The target was Smt3, the SUMO protein of the fungus Cladophialophora. The binder was a nanobody, and its site covered a helix of the target, the charged stretch just before it and a neighbouring loop. Every structure and binding outcome here was predicted by computer, and none was measured.

Target sequence: MDDTPAHPDGEGAQQGDVTSRRISIVVKDGHNEVHFKVKGTTKLAKVMDRFCESQGKNPATVRFGIDGERIRPDQTPDDLDMEDGDIIEMTEEQIGGCEQ

Starting nanobody: EVQLVESGGGVVQPGGSLRLSCAASGSILEDDIMAWYRQAPGKQRELVALIINVDWTYSADSVKGRFTISRVNAKDTVYLQMNSLRPEDTALYYCYMFNDTGPIDVEYWGQGTLVTVSS

A model of the two together, with the target as the first chain:
């Protein structure tokens, strides 16, 4: 636990939640993947925002899902029972179009 | 401590528009998650729209294309523009703020503003 001290407060080391878990999750858009280390309580909106920024994607044009089911930005890894190495898939939102 | 105060609710006919405002009594940081939730009688509270920074936004499928969330950091204010209102949009609308950059996560809720859509 090399980053134990909570430097902003200077006294957070003993108030740190020793049961707080961090997991590595992977976000993929078909060709690229980015790994995020997050808390089980991190709102996935943070992950989605950072992925969109890193890939130059407009959030209105994409959606995120796990195993084909869309996820909401207010959900957390704990809400979804995610584990290390779990994958979030970003896909393009159909914005209208000609035919199906 | 942050306090969130909603305003702009009221009674409106179907097809009408309202703009909700949420004023924060403290600074809203760019990394703060801001959202609007709503709760109709007999239903669970549901996410309506969410914004992080000034340009990452989400709207629930039930309101997509009709509701738009925005924020003006200089005013510490978040808005929900509601267009093409329907009776099923009738609910108590809550402003929400979430900060996870410190040693503990902190969330704030407003008291809510009532929106009634009736003909």
């Amino acid at each position: 636990m090399d980053d134990t001290p909570a430097h902003p407060d200077g006294e957070g080391a003993q108030q740190g939640d020793v049961t707080s878990r961090r997991i590595s999750i992977v976000v993929k858009d078909g060709h690229n993947e980015v790994h995020f280390k997050v808390k089980g309580t991190t709102k996935l909106a943070k992950v989605m925002d950072r992925f969109c920024e890193s890939q130059g994607k407009n959030p209105a044009t994409v959606r995120f899902g796990i195993d084909g089911e869309r996820i909401r930005p207010d959900q957390t890894p704990d809400d979804l029972d995610m584990e290390d190495g779990d994958i979030i898939e970003m896909t393009e939102e159909q914005i209208g179009g000609c035919e199906q | 401590e942050v306090q969130l105060v909603e305003s702009g609710g009221g009674v409106v006919q179907p097809g009408g528009s309202l703009r909700l405002s949420c004023a924060a009594s403290g600074s809203i940081l760019e990394d703060d998650i801001m959202a609007w939730y709503r709760q109709a009688p007999g239903k669970q509270r549901e996410l309506v729209a969410l914004i992080i920074n000034v340009d990452w936004t989400y709207s629930a499928d039930s309101v997509k294309g009709r509701f738009t969330i925005s924020r003006v950091n200089a005013k510490d204010t978040v808005y929900l523009q509601m267009n093409s209102l329907r009776p099923e949009d009738t609910a108590l609308y809550y402003c929400y703020m979430f900060n996870d950059t410190g040693p503990i996560d902190v969330e704030y809720w407003g008291q809510g503003t009532l929106v009634t859509v009736s003909s």

Numbering runs sequentially along each chain, without an antibody scheme. At the start, the nanobody's CDR2 lay against the target's helix around D49 and its loop at P73 and D74, while CDR1 and CDR3 met the target's lysines K39, K43 and K46. Each design added mutations to the best binder so far, the parent.

With L50K, the nanobody was predicted to bind far less tightly than the parent. This CDR2 leucine had nestled against the target's A45, P73 and D74, and with lysine the model found no reliable pose. A charge was probably hard to bury there, even beside an aspartate.

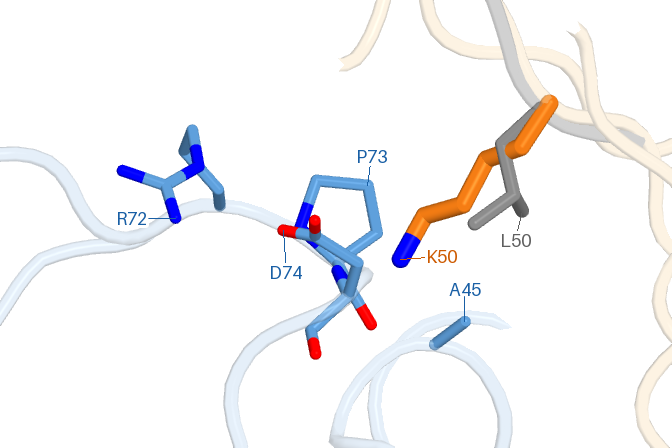
L50K overlaid on the parent's pose near the target's A45, R72, P73 and D74, with the old side chain gray, the new one orange and target residues blue. The close-ups each come from a single predicted structure, whose polar contacts are dashed; the text goes by what most predictions agree on, which may be fewer bonds.

T57I with F98Y came out ahead in predicted binding and became the parent. In CDR3, Y98 kept the phenylalanine's contact with the target's K43, added packing on K46 and hydrogen-bonded to the backbone of T41. The binder's E107 also gained a salt bridge to K43, though L50 and I52 lost some packing. Position 57 only grazed the target's P59 either way, so the new hydroxyl is the likelier cause, but it was never tested alone.

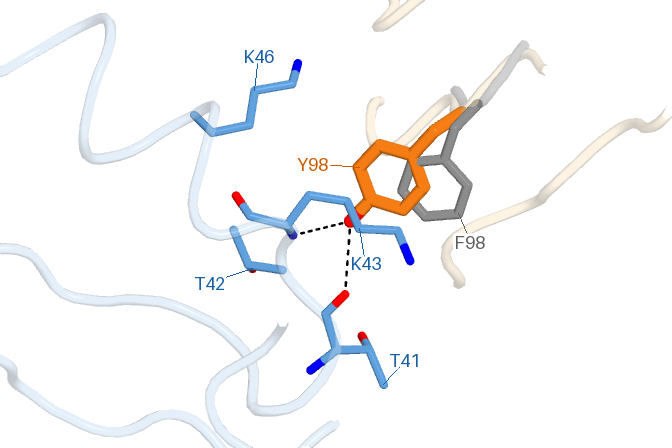
F98Y beside the target's T41, T42, K43 and K46.

When Y96A was introduced, predicted binding weakened sharply and no convincing pose remained. The tyrosine had only brushed the target's K43, too little to explain this. Sitting at the base of CDR3, it may have supported the loop.

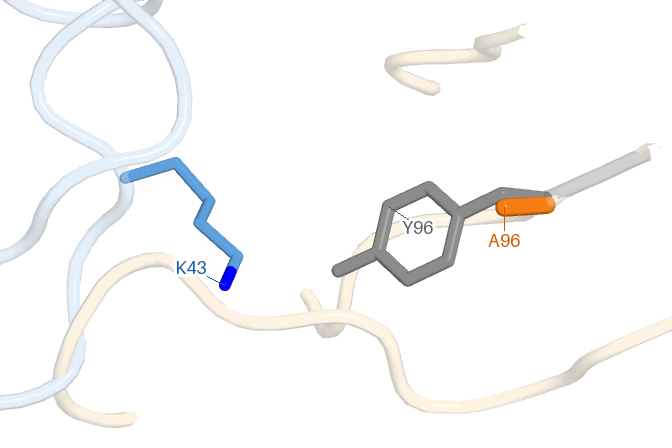
Y96A overlaid on the parent's pose near the target's K43.

Given I57L and P103E, the nanobody was expected to be a much looser partner. L57 lost a faint touch on the target's P59, and E103 in CDR3 barely reached V18 and K39. The binder's D100 switched its salt bridge from the target's K46 to K39, and G102 gained a backbone hydrogen bond to R22. Losing the proline may have reshaped the loop, though neither mutation was isolated.

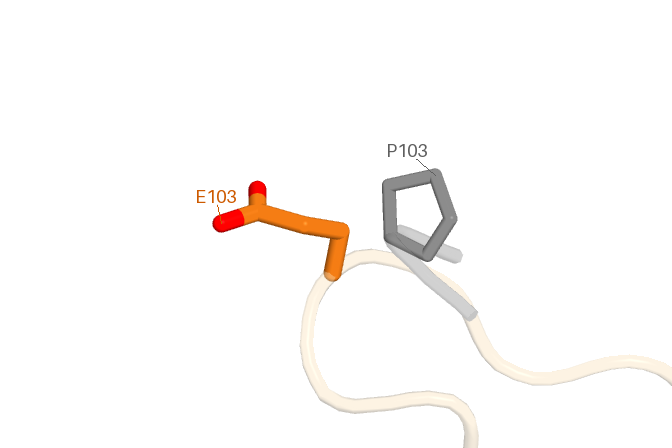
P103E, with the old binder overlaid on the new pose and no target residue close enough to draw.

Together, D31E, L50F and Y96R were a large setback for predicted binding, leaving the pose uncertain. D31 in CDR1 had bonded to the target's K46 through its backbone, which glutamate could in principle still do. Likelier problems were a bulky ring by the target's A45 and P73, and a positive charge near K43.

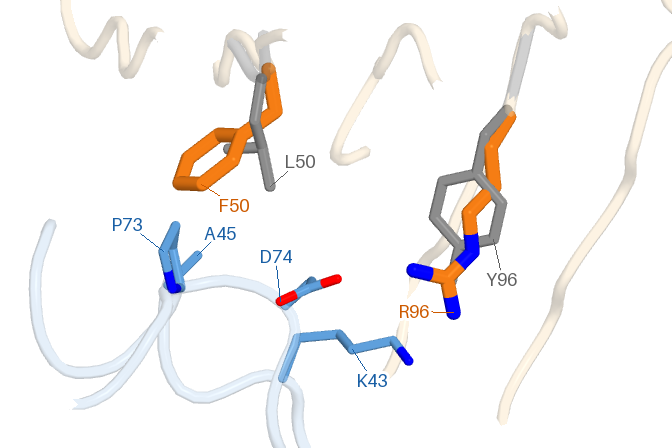
L50F and Y96R overlaid on the parent's pose near the target's K43, A45, P73 and D74.

The L50S design was expected to bind far more weakly than the parent, and could not be placed with confidence. Small, polar serine presumably could not replace leucine's greasy contact with the target's A45 and P73.

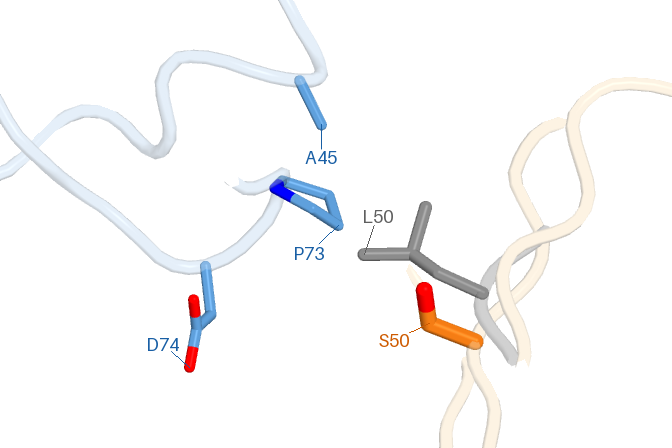
L50S near the target's A45, P73 and D74.

D31N, I52G and E107D together fell far behind in predicted binding, with no dependable pose. Glycine removed a CDR2 side chain that had leaned on the target's A45 and D49, while aspartate shortened the acid that had reached K43. Either could have mattered, as could the change at the binder's D31, beside the target's K46.

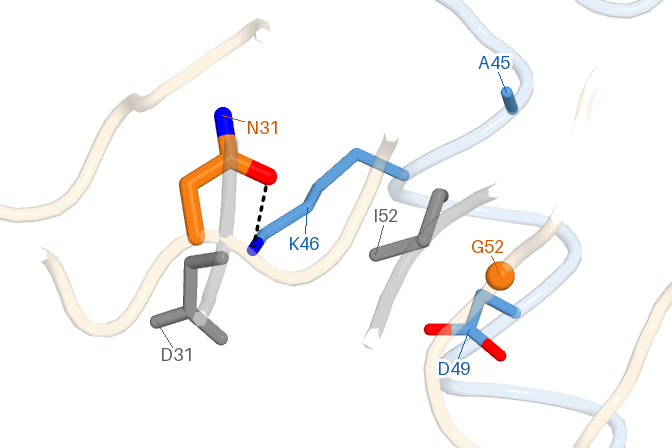
I52G and D31N near the target's A45, K46 and D49.

When D31L, I57P and Y96D went in, modelled binding dropped steeply and the pose became unclear. The old residues had made only backbone or glancing contacts, with the target's K46, P59 and K43 respectively. Proline may have distorted CDR2, and an acid evidently did not rescue a design missing the ring at 96.

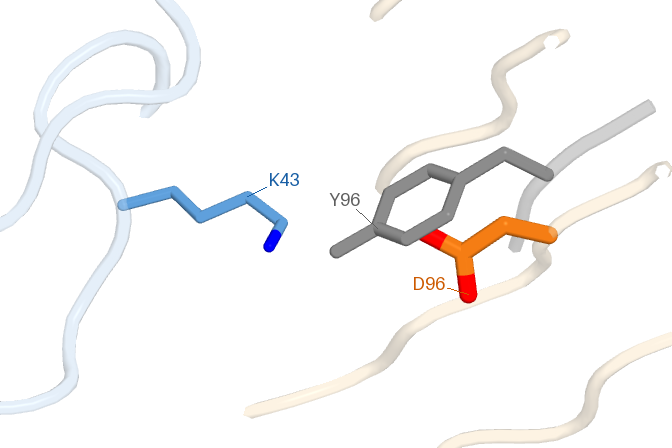
Y96D near the target's K43.

D31E with I52N made a much poorer predicted partner, without a settled pose. Asparagine put a polar amide where isoleucine had packed against the target's A45 and D49, a plausible cost. The longer acid at 31, by the target's K46, may also have contributed.

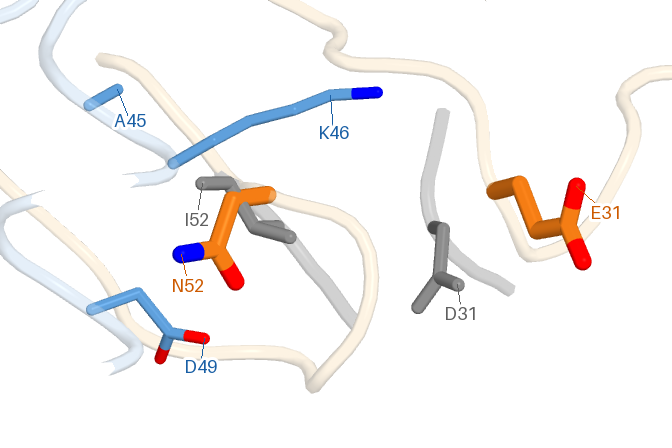
I52N and D31E near the target's A45, K46 and D49.

W56F improved predicted binding and was carried forward. The smaller CDR2 ring still rested on the target's M48, D49 and P59, but gave up P73. A lost contact does not explain a gain, though phenylalanine may simply have fitted this largely nonpolar patch more comfortably.

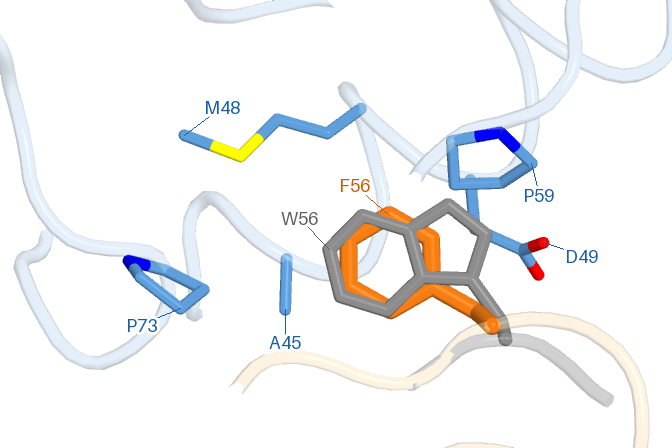
W56F, with the old binder overlaid on the new pose, among the target's A45, M48, D49, P59 and P73.

With Y58H, Y96L and V106P, the nanobody was predicted to bind far less well, and no trustworthy complex emerged. Y58 had packed on the target's P73, and Y96 by now hydrogen-bonded to K43, which a leucine side chain cannot do. V106 had no stable contact, but proline could have bent CDR3.

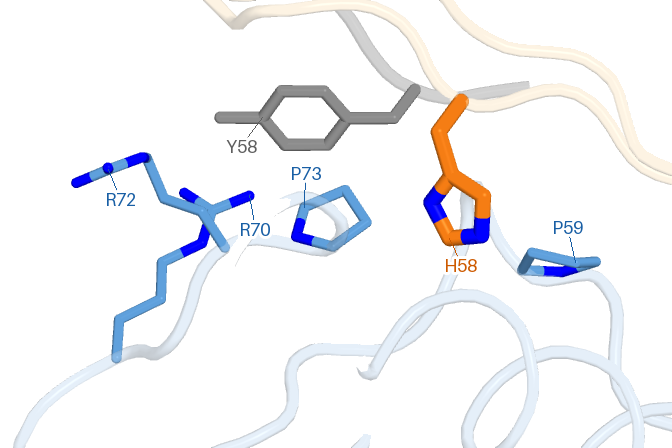
Y58H near the target's P59, R70, R72 and P73.

F56L, D105S and Y108I came out far below the parent in predicted binding. L56 touched the same target residues as phenylalanine, and position 108 stayed out of steady contact. S105 in CDR3 kept the hydrogen bond to the target's T41 but lost the salt bridge to K39. That is a plausible cause, although the binder's L50 and I52 also slipped off the target's A45.

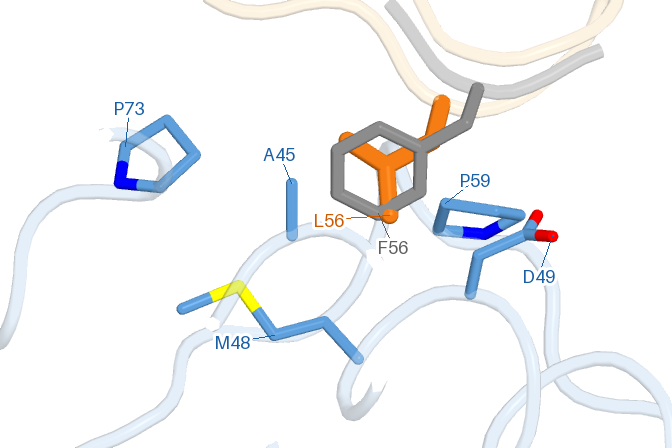
F56L among the target's A45, M48, D49, P59 and P73.

When I52L, D55S and N99R were introduced, predicted binding improved, and this design became the parent. The pose shifted: L52 packed on the target's K46 and D49 instead of A45 and D49, while S55 skimmed N58 and P59, and R99 made no lasting contact. The binder's L50, F56 and Y96 gained packing on the target's D74, P73 and K43 respectively. Other contacts went, including the salt bridge from the binder's D61 to the target's R70. The gain may reflect better overall seating, and no single mutation could be credited.

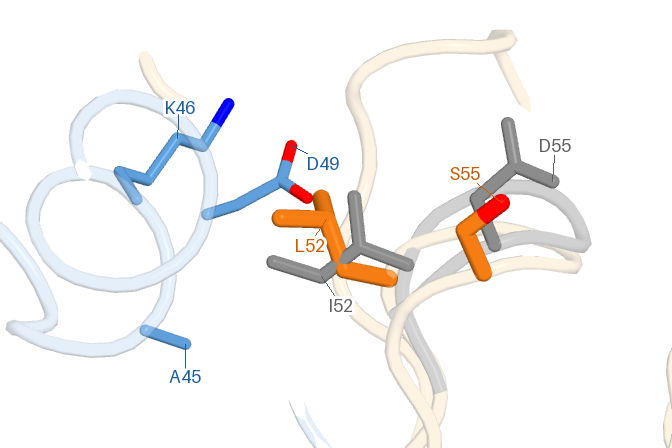
I52L and D55S near the target's A45, K46 and D49.

L50Y with D100F was expected to loosen binding greatly, and yielded no credible pose. Tyrosine probably crowded the space by the target's P73 and D74, while phenylalanine removed the CDR3 acid now paired with K39.

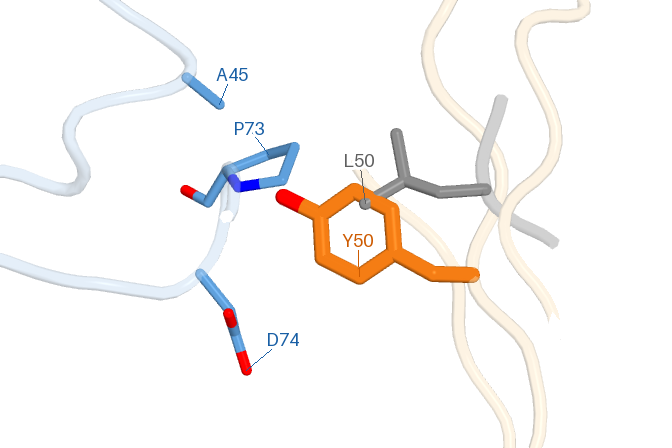
L50Y near the target's A45, P73 and D74.

L50W alone was a major setback for predicted binding. Tryptophan packed on the target's A45 and P73 but no longer on D74. The binder's framework Y37 lost its hydrogen bond to D74, and L52 came off the target's K46, suggesting that the large ring pushed its neighbours out of place.

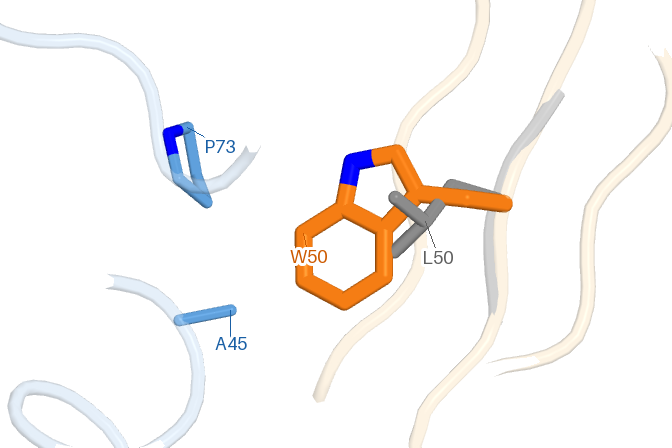
L50W, with the old binder overlaid on the new pose, against the target's A45 and P73.

The design with S55T, F56Y and D100R was predicted to hold the target far less tightly. T55 remained peripheral, and Y56 kept most of the ring's packing but lost the target's A45. R100 hydrogen-bonded to the target's T42, yet set a positive charge beside K39 where there had been a salt bridge. The binder's Y98, G102 and D105 also lost contacts, making charge reversal the leading suspect.

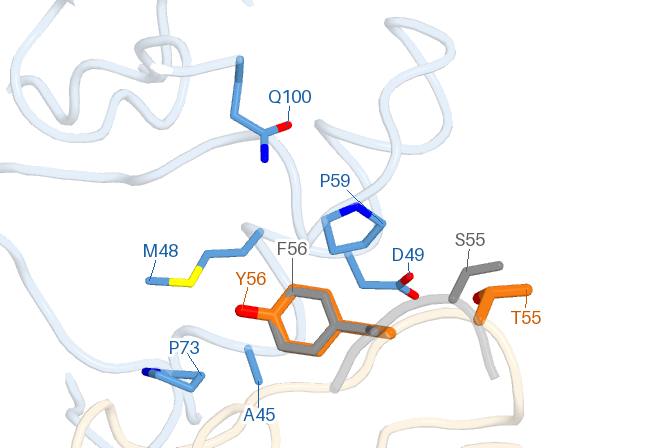
F56Y and S55T near the target's A45, M48, D49, P59, P73 and Q100.

I33G, D100E and E107I together finished far behind in modelled binding, in a shifted pose. Glycine erased CDR1's packing on the target's K43 and K46, and I107 could not form the salt bridge to K43. E100 kept its charge but left the target's K39 for T42 and K43. With the grip on all these lysines disturbed, the blame could not be divided.

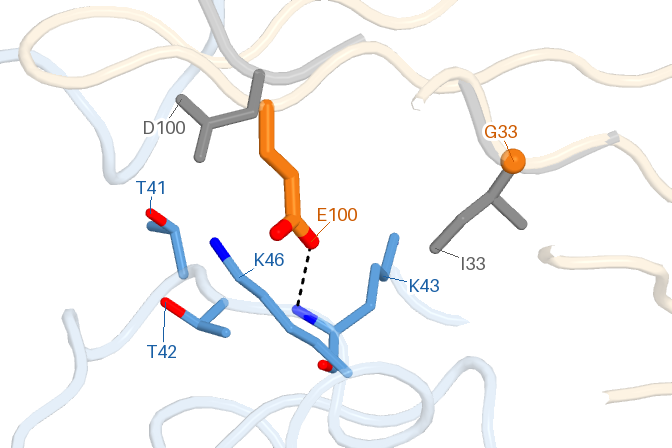
D100E and I33G, with the old binder overlaid on the new pose, near the target's T41, T42, K43 and K46.

When L52V, Y58I and I104N were added, predicted binding fell a long way and the pose moved. The shorter V52 kept the target's D49 but lost K46, while I58 still met P73. N104 gained packing on the target's Q14 and a backbone hydrogen bond to K39. These gains apparently did not offset the losses, which included the binder's F56 packing on the target's P73 and Y96 on K43.

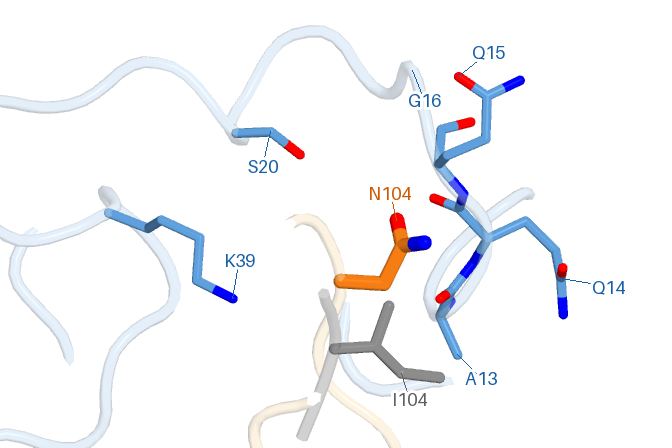
I104N near the target's A13, Q14, Q15, G16, S20 and K39.

The best design overall carried I52L, D55S, W56F, T57I, F98Y and N99R. It was predicted to bind far better than the starting nanobody, with a confidently modelled interface.

Final nanobody: EVQLVESGGGVVQPGGSLRLSCAASGSILEDDIMAWYRQAPGKQRELVALILNVSFIYSADSVKGRFTISRVNAKDTVYLQMNSLRPEDTALYYCYMYRDTGPIDVEYWGQGTLVTVSS

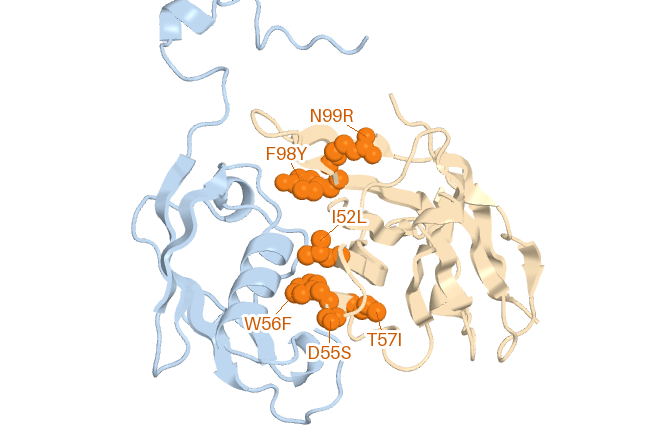
The final complex, with the target pale blue, the binder pale orange and side chains that differ from the start as orange spheres.

Against the target's helix and its P73 and D74 loop, the predictions favored well-fitted hydrophobic side chains: leucine at binder positions 50 and 52, phenylalanine at 56 and tyrosine at 58. The binder's Y37 and N53 edged that patch with hydrogen bonds to the target's D74 and D49. Position 50 looked especially strict, since lysine, serine and tryptophan each did far worse alone.

Around the target's K39, T41, K43 and K46, the predictions favored binder residues that packed along the lysines or met their charges: I33, tyrosines at 96 and 98, and acids at 100, 105 and 107, with D31 bonding through its backbone. They argued against stripping the ring from 96, making 52 small or polar, and removing or reversing the CDR3 acids, although the last two lessons rest only on combined mutations.